# Designing a minibinder against the exodeoxyribonuclease VII small subunit

The target is the exodeoxyribonuclease VII small subunit from Clostridia.

Target sequence: MSFETACTQLDAILEEMSDDDITLDRSLELYATASELISQSNKIIKNAKLKIEEIDAKTNADLQEEQL

Starting binder: MSAEERLLFMAARLLQFQMKALDRALERGEASEASLRRVARAFQTFKQLIRPFAPKGYGSKDFQAFLRAVEEAIPAFEERLERELERLRRRRSS

Here is the predicted structure of the unmutated complex.
Amino acid sequence: MSFETACTQLDAILEEMSDDDITLDRSLELYATASELISQSNKIIKNAKLKIEEIDAKTNADLQEEQL
Amino acid sequence: MSAEERLLFMAARLLQFQMKALDRALERGEASEASLRRVARAFQTFKQLIRPFAPKGYGSKDFQAFLRAVEEAIPAFEERLERELERLRRRRSS
């Protein structure tokens, strides 16, 4: 799932939750769905950051070995 | 705005709307003990989502002011939920 796809789904959920006539049970259903989307998106971002840090560490080690 | 900041802002909007739905249900006498417990769990999820970003100057000044306001409101919100749960429990045990 892409970040922009998750944001589009979250925007639709927020729009439905903003309805003053929404029931508490429906609001709770939507909150649970949205919370899972946010949790999955944060996990993807965290994993991407960790992978970038691994790449940066390898790049710095390689540059030191070149001894420019 | 960073992707993380955008997601946390959306999480705050979710909680805000959830709280409004709770307020309406309480005013109408439509909240059950089960629904209040689900709201409490939703709030715990929100707290977990913001915890890594709560300290210091992460994000914009507006975002940090928002996080600080949320952190300051947490004790009152948790006390409110406990009071409503206790009221419903007393009605069932009587």
């Amino acid at each position: 799932m892409s970040f922009e796809t998750a944001c589009t789904q979250l925007d639709a959920i927020l729009e439905e939750m903003s309805d003053d006539d929404i029931t508490l049970d429906r609001s709770l259903e939507l909150y649970a769905t949205a919370s899972e989307l946010i949790s999955q998106s944060n996990k993807i971002i965290k994993n991407a950051k960790l992978k970038i840090e691994e790449i940066d560490a390898k790049t710095n080690a390689d540059l030191q070995e070149e001894q420019l | 705005m960073s992707a993380e900041e955008r997601l946390l802002f959306m999480a705050a909007r979710l909680l805000q709307f959830q709280m409004k739905a709770l307020d309406r249900a309480l005013e109408r006498g439509e909240a059950s003990e089960a629904s209040l417990r689900r709201v409490a769990r939703a709030f715990q999820t929100f707290k977990q989502l913001i915890r890594p970003f709560a300290p210091k100057g992460y994000g914009s000044k507006d975002f940090q002011a928002f996080l600080r306001a949320v952190e300051e409101a947490i004790p009152a919100f948790e006390e409110r939920l406990e009071r409503e749960l206790e009221r419903l429990r007393r009605r069932r045990s009587s």

All structures and binding outcomes here are computed predictions, not measurements.

## Contacts near target Leu28 and Ile45

Would alanine in place of Arg38 and phenylalanine in place of Ala42 make the binder better?

Prediction: Probably not; it looks worse. In the binder's second helix, Ala38 still touches target Leu28, while Phe42 reaches target Leu28, Tyr31 and Ala32. However, position 42 loses its backbone hydrogen bond to Tyr31, and binder Val39 leaves Leu28. The ring may hold the helices apart.

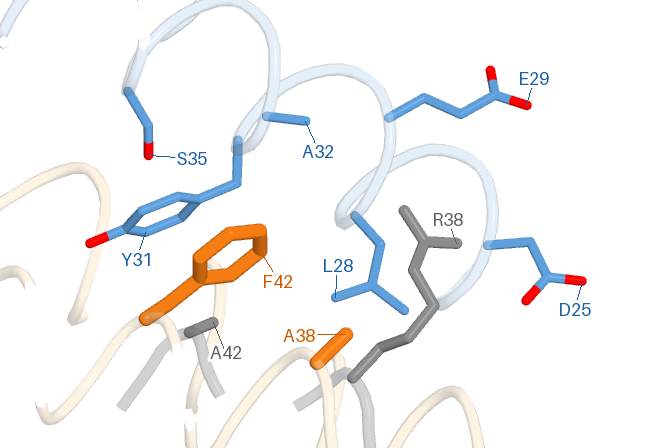
Phe42 and Ala38 near target Leu28, Tyr31 and Ala32, with old side chains gray, new ones orange and target residues blue. Each close-up shows one of several predicted models, with close polar atoms joined by dashes; only those that persist from model to model count as bonds in the text.

Consider valine in place of both Glu4 and Ala11 in the binder's first helix. Does this raise, lower or preserve binding?

Prediction: It lowers it sharply. Val11 gains contact with target Ile38, but Val4 trades target Ile45 and a salt bridge with Lys49 for Ile44 and Ala48. Distant polar contacts also disappear, suggesting that the binder shifts.

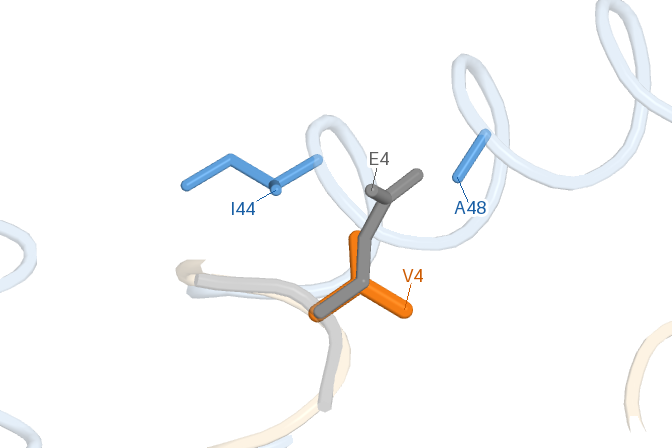
Valine in place of Glu4 near target Ile44 and Ala48, with the old binder overlaid on the new pose.

## Along the binder's first helix and its neighbor

Assume methionine in place of binder Leu14 and leucine in place of Arg24. Is binding expected to drop?

Prediction: Yes, it drops. Met14 keeps contact with target Leu14, Met17, Tyr31 and Ala34 and adds Ile38. Uncharged Leu24 cannot reproduce arginine's salt bridge and hydrogen bond with Asp20 in the target's loop, which may outweigh that addition.

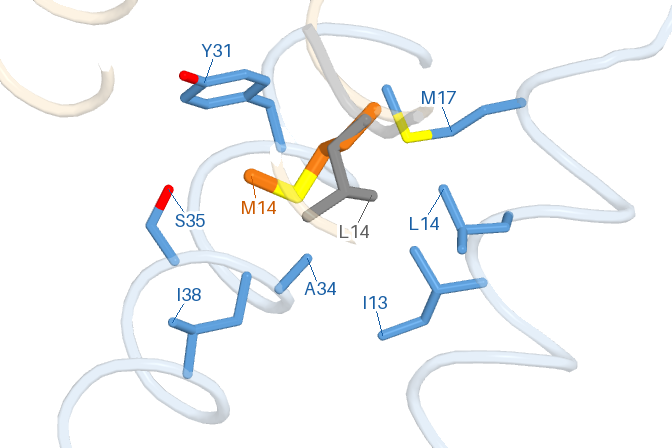
Methionine in place of Leu14 among target Leu14, Met17, Tyr31, Ala34 and Ile38.

Would leucine in place of Phe17 and arginine in place of Ala42 improve the binder?

Prediction: Probably not; the mutant looks worse. Leu17 meets the same target residues as phenylalanine: Leu14, Met17 and Ser18. Arg42 hydrogen-bonds to the backbone of target Leu28, but the bond to Tyr31 goes and binder Val39 again leaves Leu28. Bulk at 42 is the likelier problem.

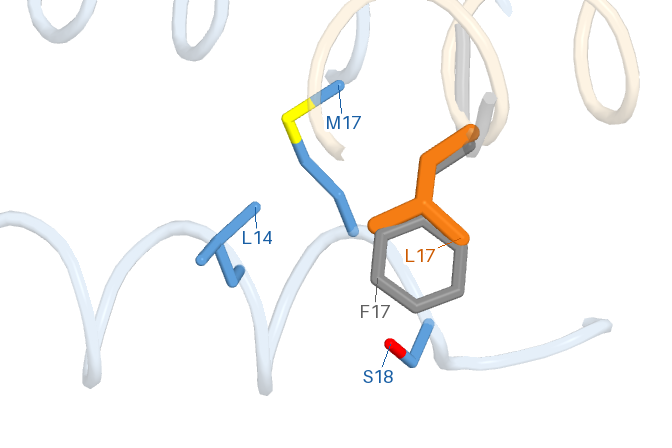
Leucine in place of Phe17 beside target Leu14, Met17 and Ser18.

Consider isoleucine in place of Met10 and glutamine in place of Ser35 on the binder. What happens to binding?

Prediction: It stays about the same. Ile10 keeps target Leu10 and Leu14 but releases Cys7 and Asp11. The longer Gln35 keeps target Leu24, adds Leu28 and hydrogen-bonds to Asp25. Gains and losses may cancel, and neither replacement is kept.

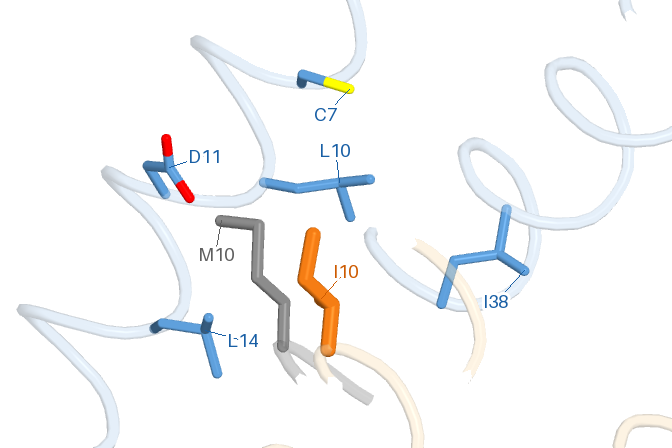
Isoleucine in place of Met10 near target Cys7, Leu10, Asp11 and Leu14.

Assume tyrosine in place of Arg24 and methionine in place of Phe46. Is binding expected to fall?

Prediction: Yes, it falls. Met46 sits more closely against target Tyr31 than phenylalanine does. Tyr24 rests on target Asp20 without the salt bridge or hydrogen bond, again suggesting that this acidic loop favors a positive partner.

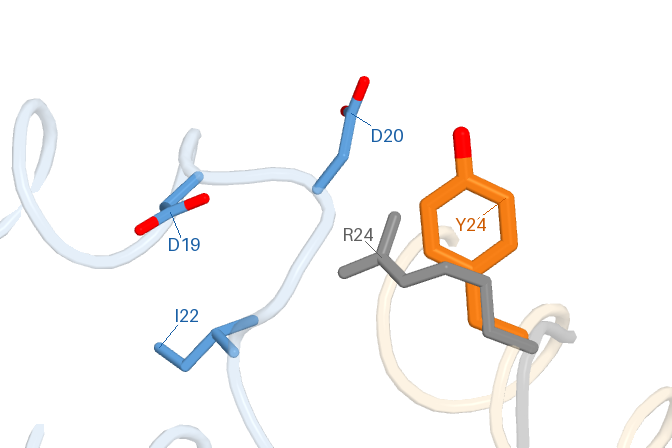
Tyrosine in place of Arg24 beside target Asp19, Asp20 and Ile22.

Would serine in place of Ala3 and proline in place of Arg13 make the binder better?

Prediction: Probably not; it looks worse. Polar Ser3 keeps target Phe3 but loses Ile45, and Pro13 scarcely reaches target Leu14, where arginine rests. Proline also lacks the backbone NH that a helix needs, so it may distort the first helix.

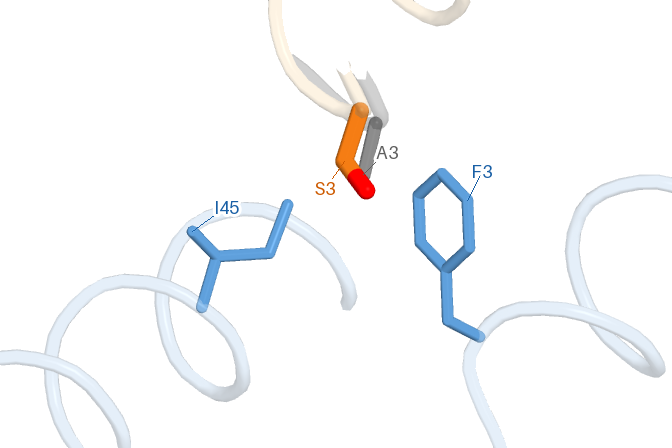
Serine in place of Ala3 near target Phe3 and Ile45.

Consider tyrosine in place of Leu22 and valine in place of Ala25. Do they strengthen, weaken or preserve binding?

Prediction: They weaken it greatly. Both original residues, along with binder Ser35, enclose target Leu24. Val25 keeps that contact, but Tyr22 nearly loses it and Ser35 lets go. Larger side chains may fit this spot poorly.

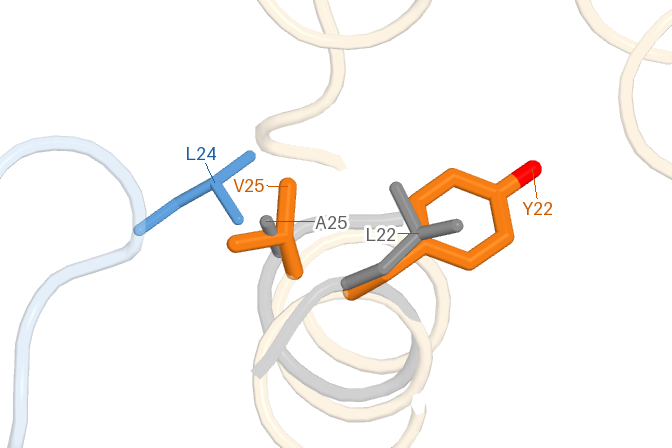
Tyrosine in place of Leu22 and valine in place of Ala25 around target Leu24.

## The middle of the interface

Assume methionine in place of Leu7 and phenylalanine in place of binder Leu14. Should binding decline?

Prediction: Yes, it declines. Met7 gains target Leu10 and Ile38 but loses Asn42. Phe14 adds target Leu10, Ile13 and Ile38, while binder Met10 loses target Leu14 and Arg6 loses its salt bridge to target Glu4. The added bulk may displace neighboring contacts.

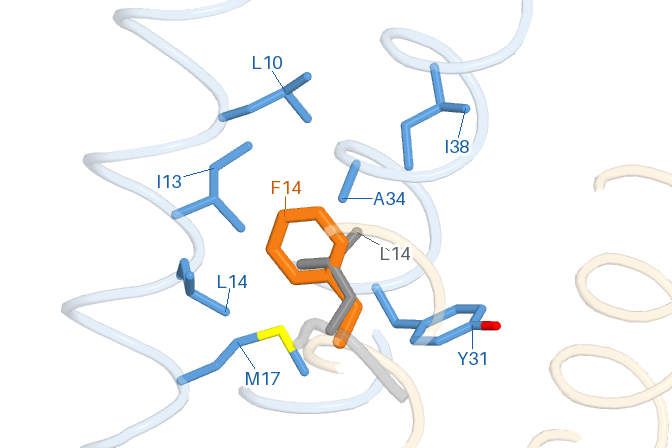
Phenylalanine in place of Leu14 among target Leu10, Ile13, Leu14, Met17, Tyr31 and Ile38.

Would tryptophan in place of binder Leu14 and tyrosine in place of Arg24 give a better design?

Prediction: Probably not; it looks far worse. The mutant has no reliable modelled placement on the target, so its contacts cannot be read. Tryptophan may be too large for leucine's site by target Met17, Tyr31 and Ala34, and tyrosine removes the charge facing Asp20.

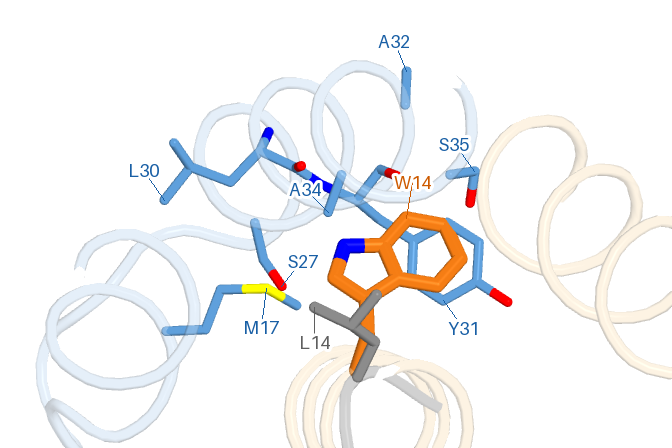
Tryptophan in place of Leu14, overlaid on the earlier design's pose, near target Met17, Tyr31 and Ala34.

Consider alanine in place of binder Leu14 and leucine in place of Phe17. Do they raise, lower or preserve binding?

Prediction: They raise it, and this mutant becomes the best design so far. Ala14 touches only target Tyr31, Leu17 keeps phenylalanine's partners, and binder Leu49 gains target Ser39. Smaller side chains may let the helices settle together, though neither replacement is tested alone.

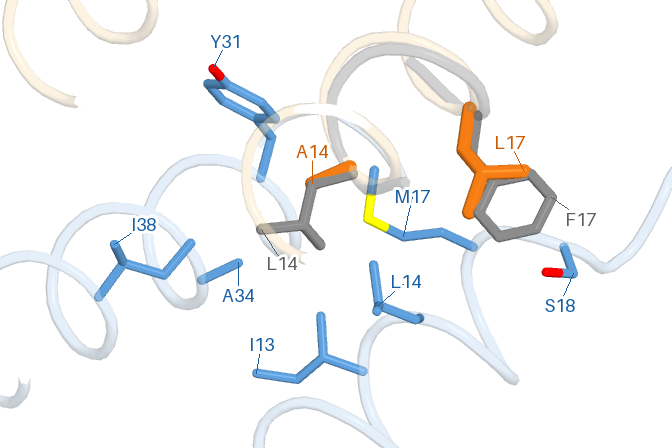
Alanine in place of Leu14 and leucine in place of Phe17 facing target Leu14, Met17, Ser18 and Tyr31.

Assume glutamine in place of binder Ser35 and histidine in place of Ala42. Is binding expected to drop?

Prediction: Yes, it falls below that of the best design so far. Gln35 again hydrogen-bonds to target Asp25. His42 adds target Leu28 but loses the backbone bond to Tyr31, and binder Ala3 and Leu7 each lose a contact. Since Gln35 appears in an earlier neutral mutant, suspicion falls on histidine's bulk.

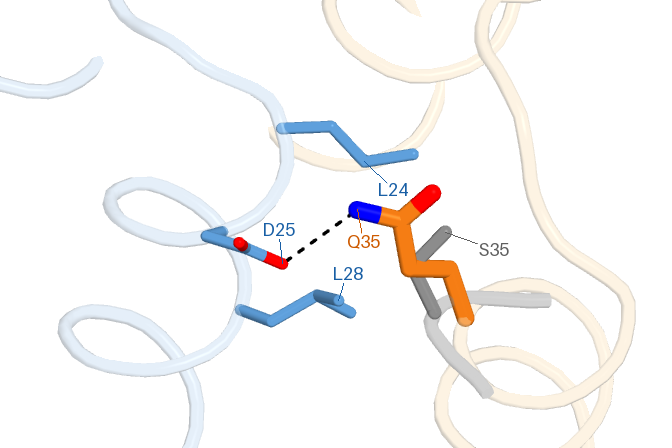
Glutamine in place of Ser35 beside target Leu24, Asp25 and Leu28.

## Around binder Leu7

Would glutamate in place of Leu7 and proline in place of Ala42 improve the binder?

Prediction: Probably not; it looks much worse. Leu7 lies against target Phe3, Ser41, Asn42 and Ile45. Glu7 hydrogen-bonds to Ser41 but loses Asn42 and Ile45, and binder Glu4 loses its salt bridge. Charge probably suits this partly hydrophobic site poorly, and Pro42, though still against target Tyr31, may strain the second helix.

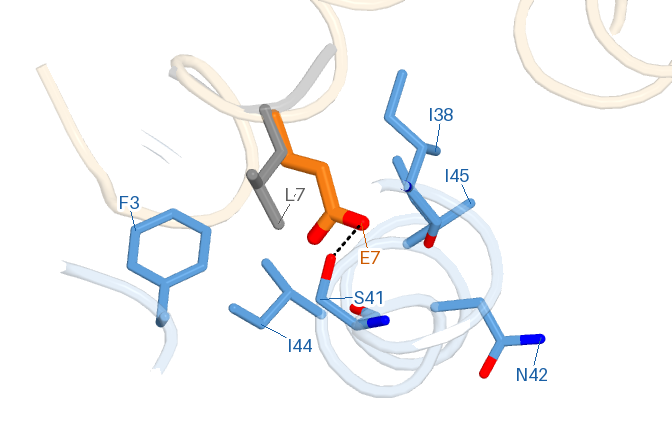
Glutamate in place of Leu7 near target Phe3, Ser41 and Ile45, with the old binder overlaid on the new pose.

Consider arginine in place of Leu7 and alanine in place of Met10. How does binding respond?

Prediction: It falls steeply, and no trustworthy bound arrangement emerges. Arginine would bring charge beside target Phe3 and Ile45, while alanine would remove much of methionine's cover over target Leu10 and Leu14. Either could contribute.

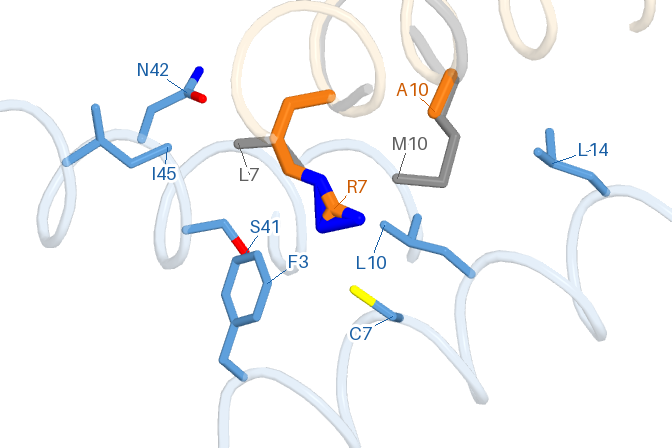
Arginine in place of Leu7 and alanine in place of Met10, with target Phe3, Leu10, Leu14 and Ile45.

Assume glutamine in place of Leu7 and valine in place of Ala11. Should binding weaken?

Prediction: Yes, by a large margin. Gln7 hydrogen-bonds to target Ser41 and Asn42, and Val11 meets target Tyr31 and Ile38. Yet binder positions 3 and 7 both lose target Ile45, and the salt bridge to Lys49 breaks. The new bonds apparently do not compensate.

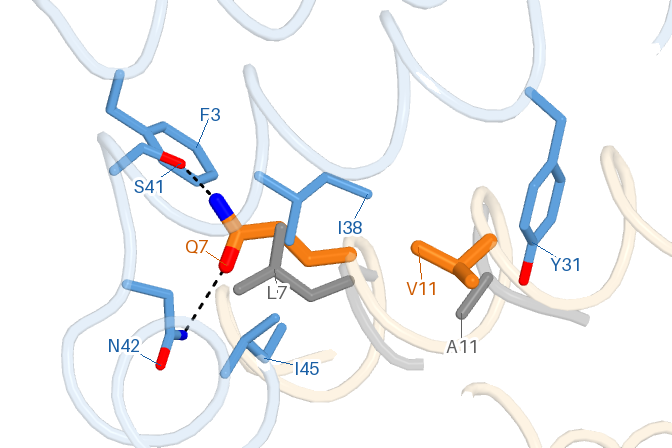
Glutamine in place of Leu7 and valine in place of Ala11 near target Tyr31, Ile38, Ser41 and Asn42, with the old binder overlaid on the new pose.

## From target Ser27 to Lys49

Would phenylalanine in place of Leu17 and glutamate in place of Ala21 make the binder better?

Prediction: Probably not; it looks far worse. Phe17 keeps leucine's partners, and Glu21 presses on target Ile22 and Ser27, which alanine only brushes. These contacts do not explain the loss, although negative charge near the target's acidic loop may be unfavorable.

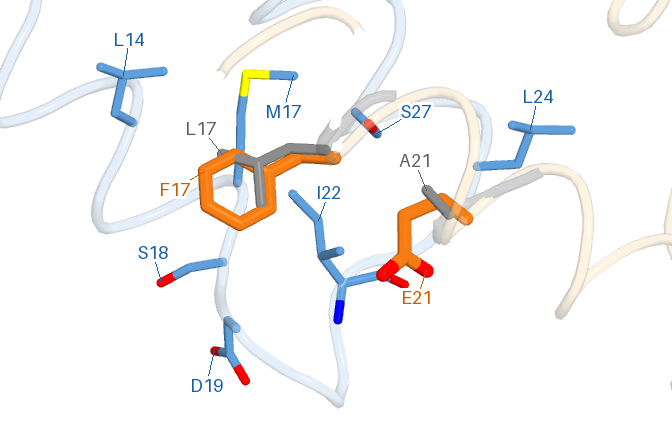
Phenylalanine in place of Leu17 and glutamate in place of Ala21 near target Met17, Asp19, Ile22 and Ser27.

Consider leucine in place of Gln18 and tyrosine in place of Phe46. Do they raise, lower or preserve binding?

Prediction: They raise it, making this mutant the best design so far. Leu18 gives up hydrogen bonds to target Ser27 and the Leu28 backbone, but lies against both residues and Tyr31. Tyr46, like phenylalanine, only grazes Tyr31. Hydrophobic fit at 18 is the likelier cause, and the gain comes even though binder Ala42 loses its backbone bond.

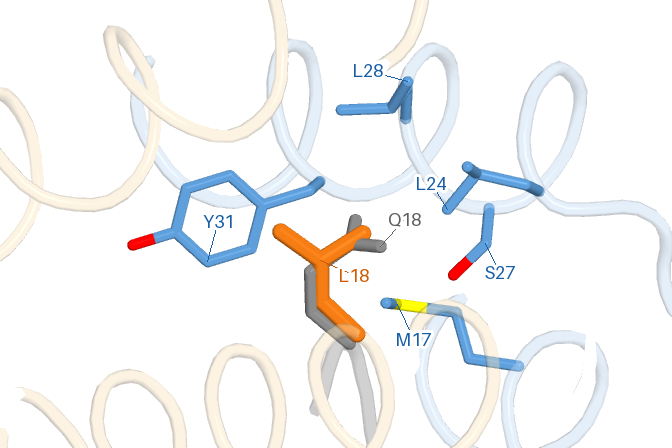
Leucine in place of Gln18 beside target Ser27, Leu28 and Tyr31.

Assume alanine in place of Leu7 and valine in place of Ala25. Is binding expected to drop?

Prediction: Yes, it drops. Val25 keeps target Leu24, but Ala7 loses target Phe3 and Ser41 and hardly reaches Asn42 or Ile45. The short side chain probably leaves leucine's space unfilled.

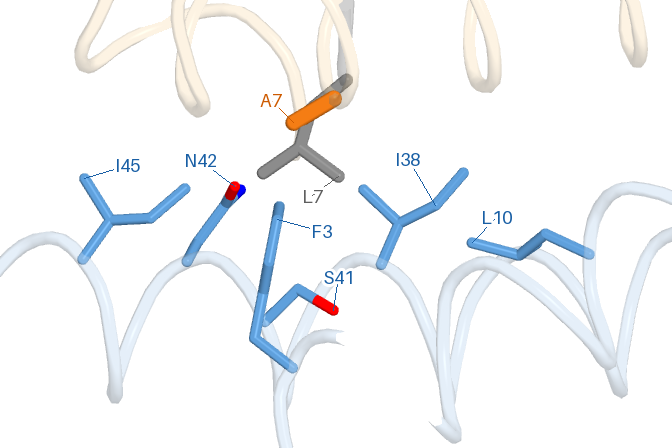
Alanine in place of Leu7 near target Phe3, Ser41, Asn42 and Ile45.

Would aspartate in place of binder Glu4 and phenylalanine in place of Tyr46 improve the design?

Prediction: Probably not; it looks worse. The shorter Asp4 keeps the salt bridge to target Lys49 but loses Ile45. Phe46 still only grazes target Tyr31, while binder Leu49 loses target Ser35 and Ser39. Either replacement could be responsible, so Tyr46 may matter after all.

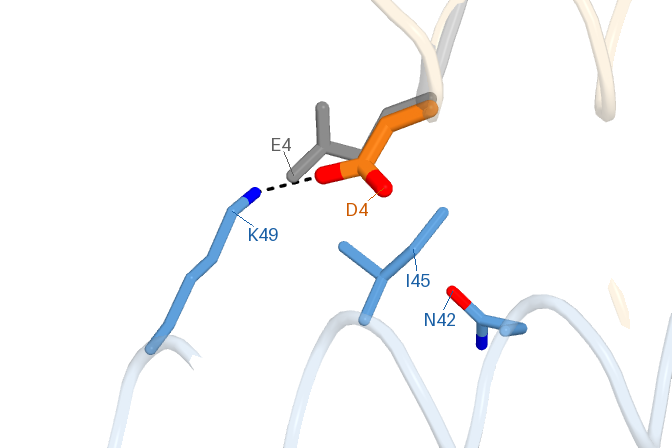
Aspartate in place of Glu4 near target Asn42, Ile45 and Lys49.

## The whole interface

The best design overall carries Ala14, Leu17, Leu18 and Tyr46. It is predicted to bind better than the starting design, with a confidently modelled interface.

Final binder: MSAEERLLFMAARALQLLMKALDRALERGEASEASLRRVARAFQTYKQLIRPFAPKGYGSKDFQAFLRAVEEAIPAFEERLERELERLRRRRSS

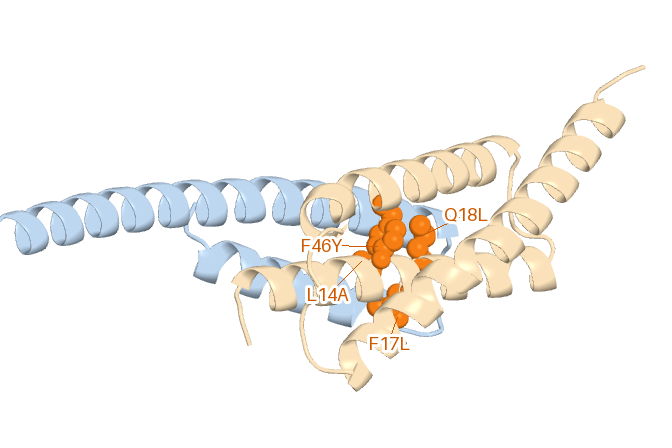
The final complex, with the target pale blue, the binder pale orange and side chains that differ from the start as orange spheres.

Because replacements come in pairs, preferences at single positions are inferences. The predictions favor a hydrophobic face on the binder's first helix: Leu7 against target Phe3 and Ile45, Met10 or possibly isoleucine against target Leu10 and Leu14, Leu17 against target Met17, and Leu18 against target Leu28 and Tyr31. Binder Leu22 and Ala25 cover target Leu24, and the second helix adds Val39 against target Leu28 and Leu49 against target Ile38.

Small side chains are favored between these contacts, with alanine at binder positions 3, 11, 14, 21 and 42. At the edges, the predictions favor Glu4, which reaches both target Ile45 and Lys49, and Arg24 facing target Asp20.

They disfavor bulk at binder positions 14 and 42, polar, charged or undersized residues at 7, negative charge near the target's acidic loop, and proline within either helix. Extra contacts or hydrogen bonds often accompany weaker predicted binding here, so judge a side chain by how the whole interface fits around it.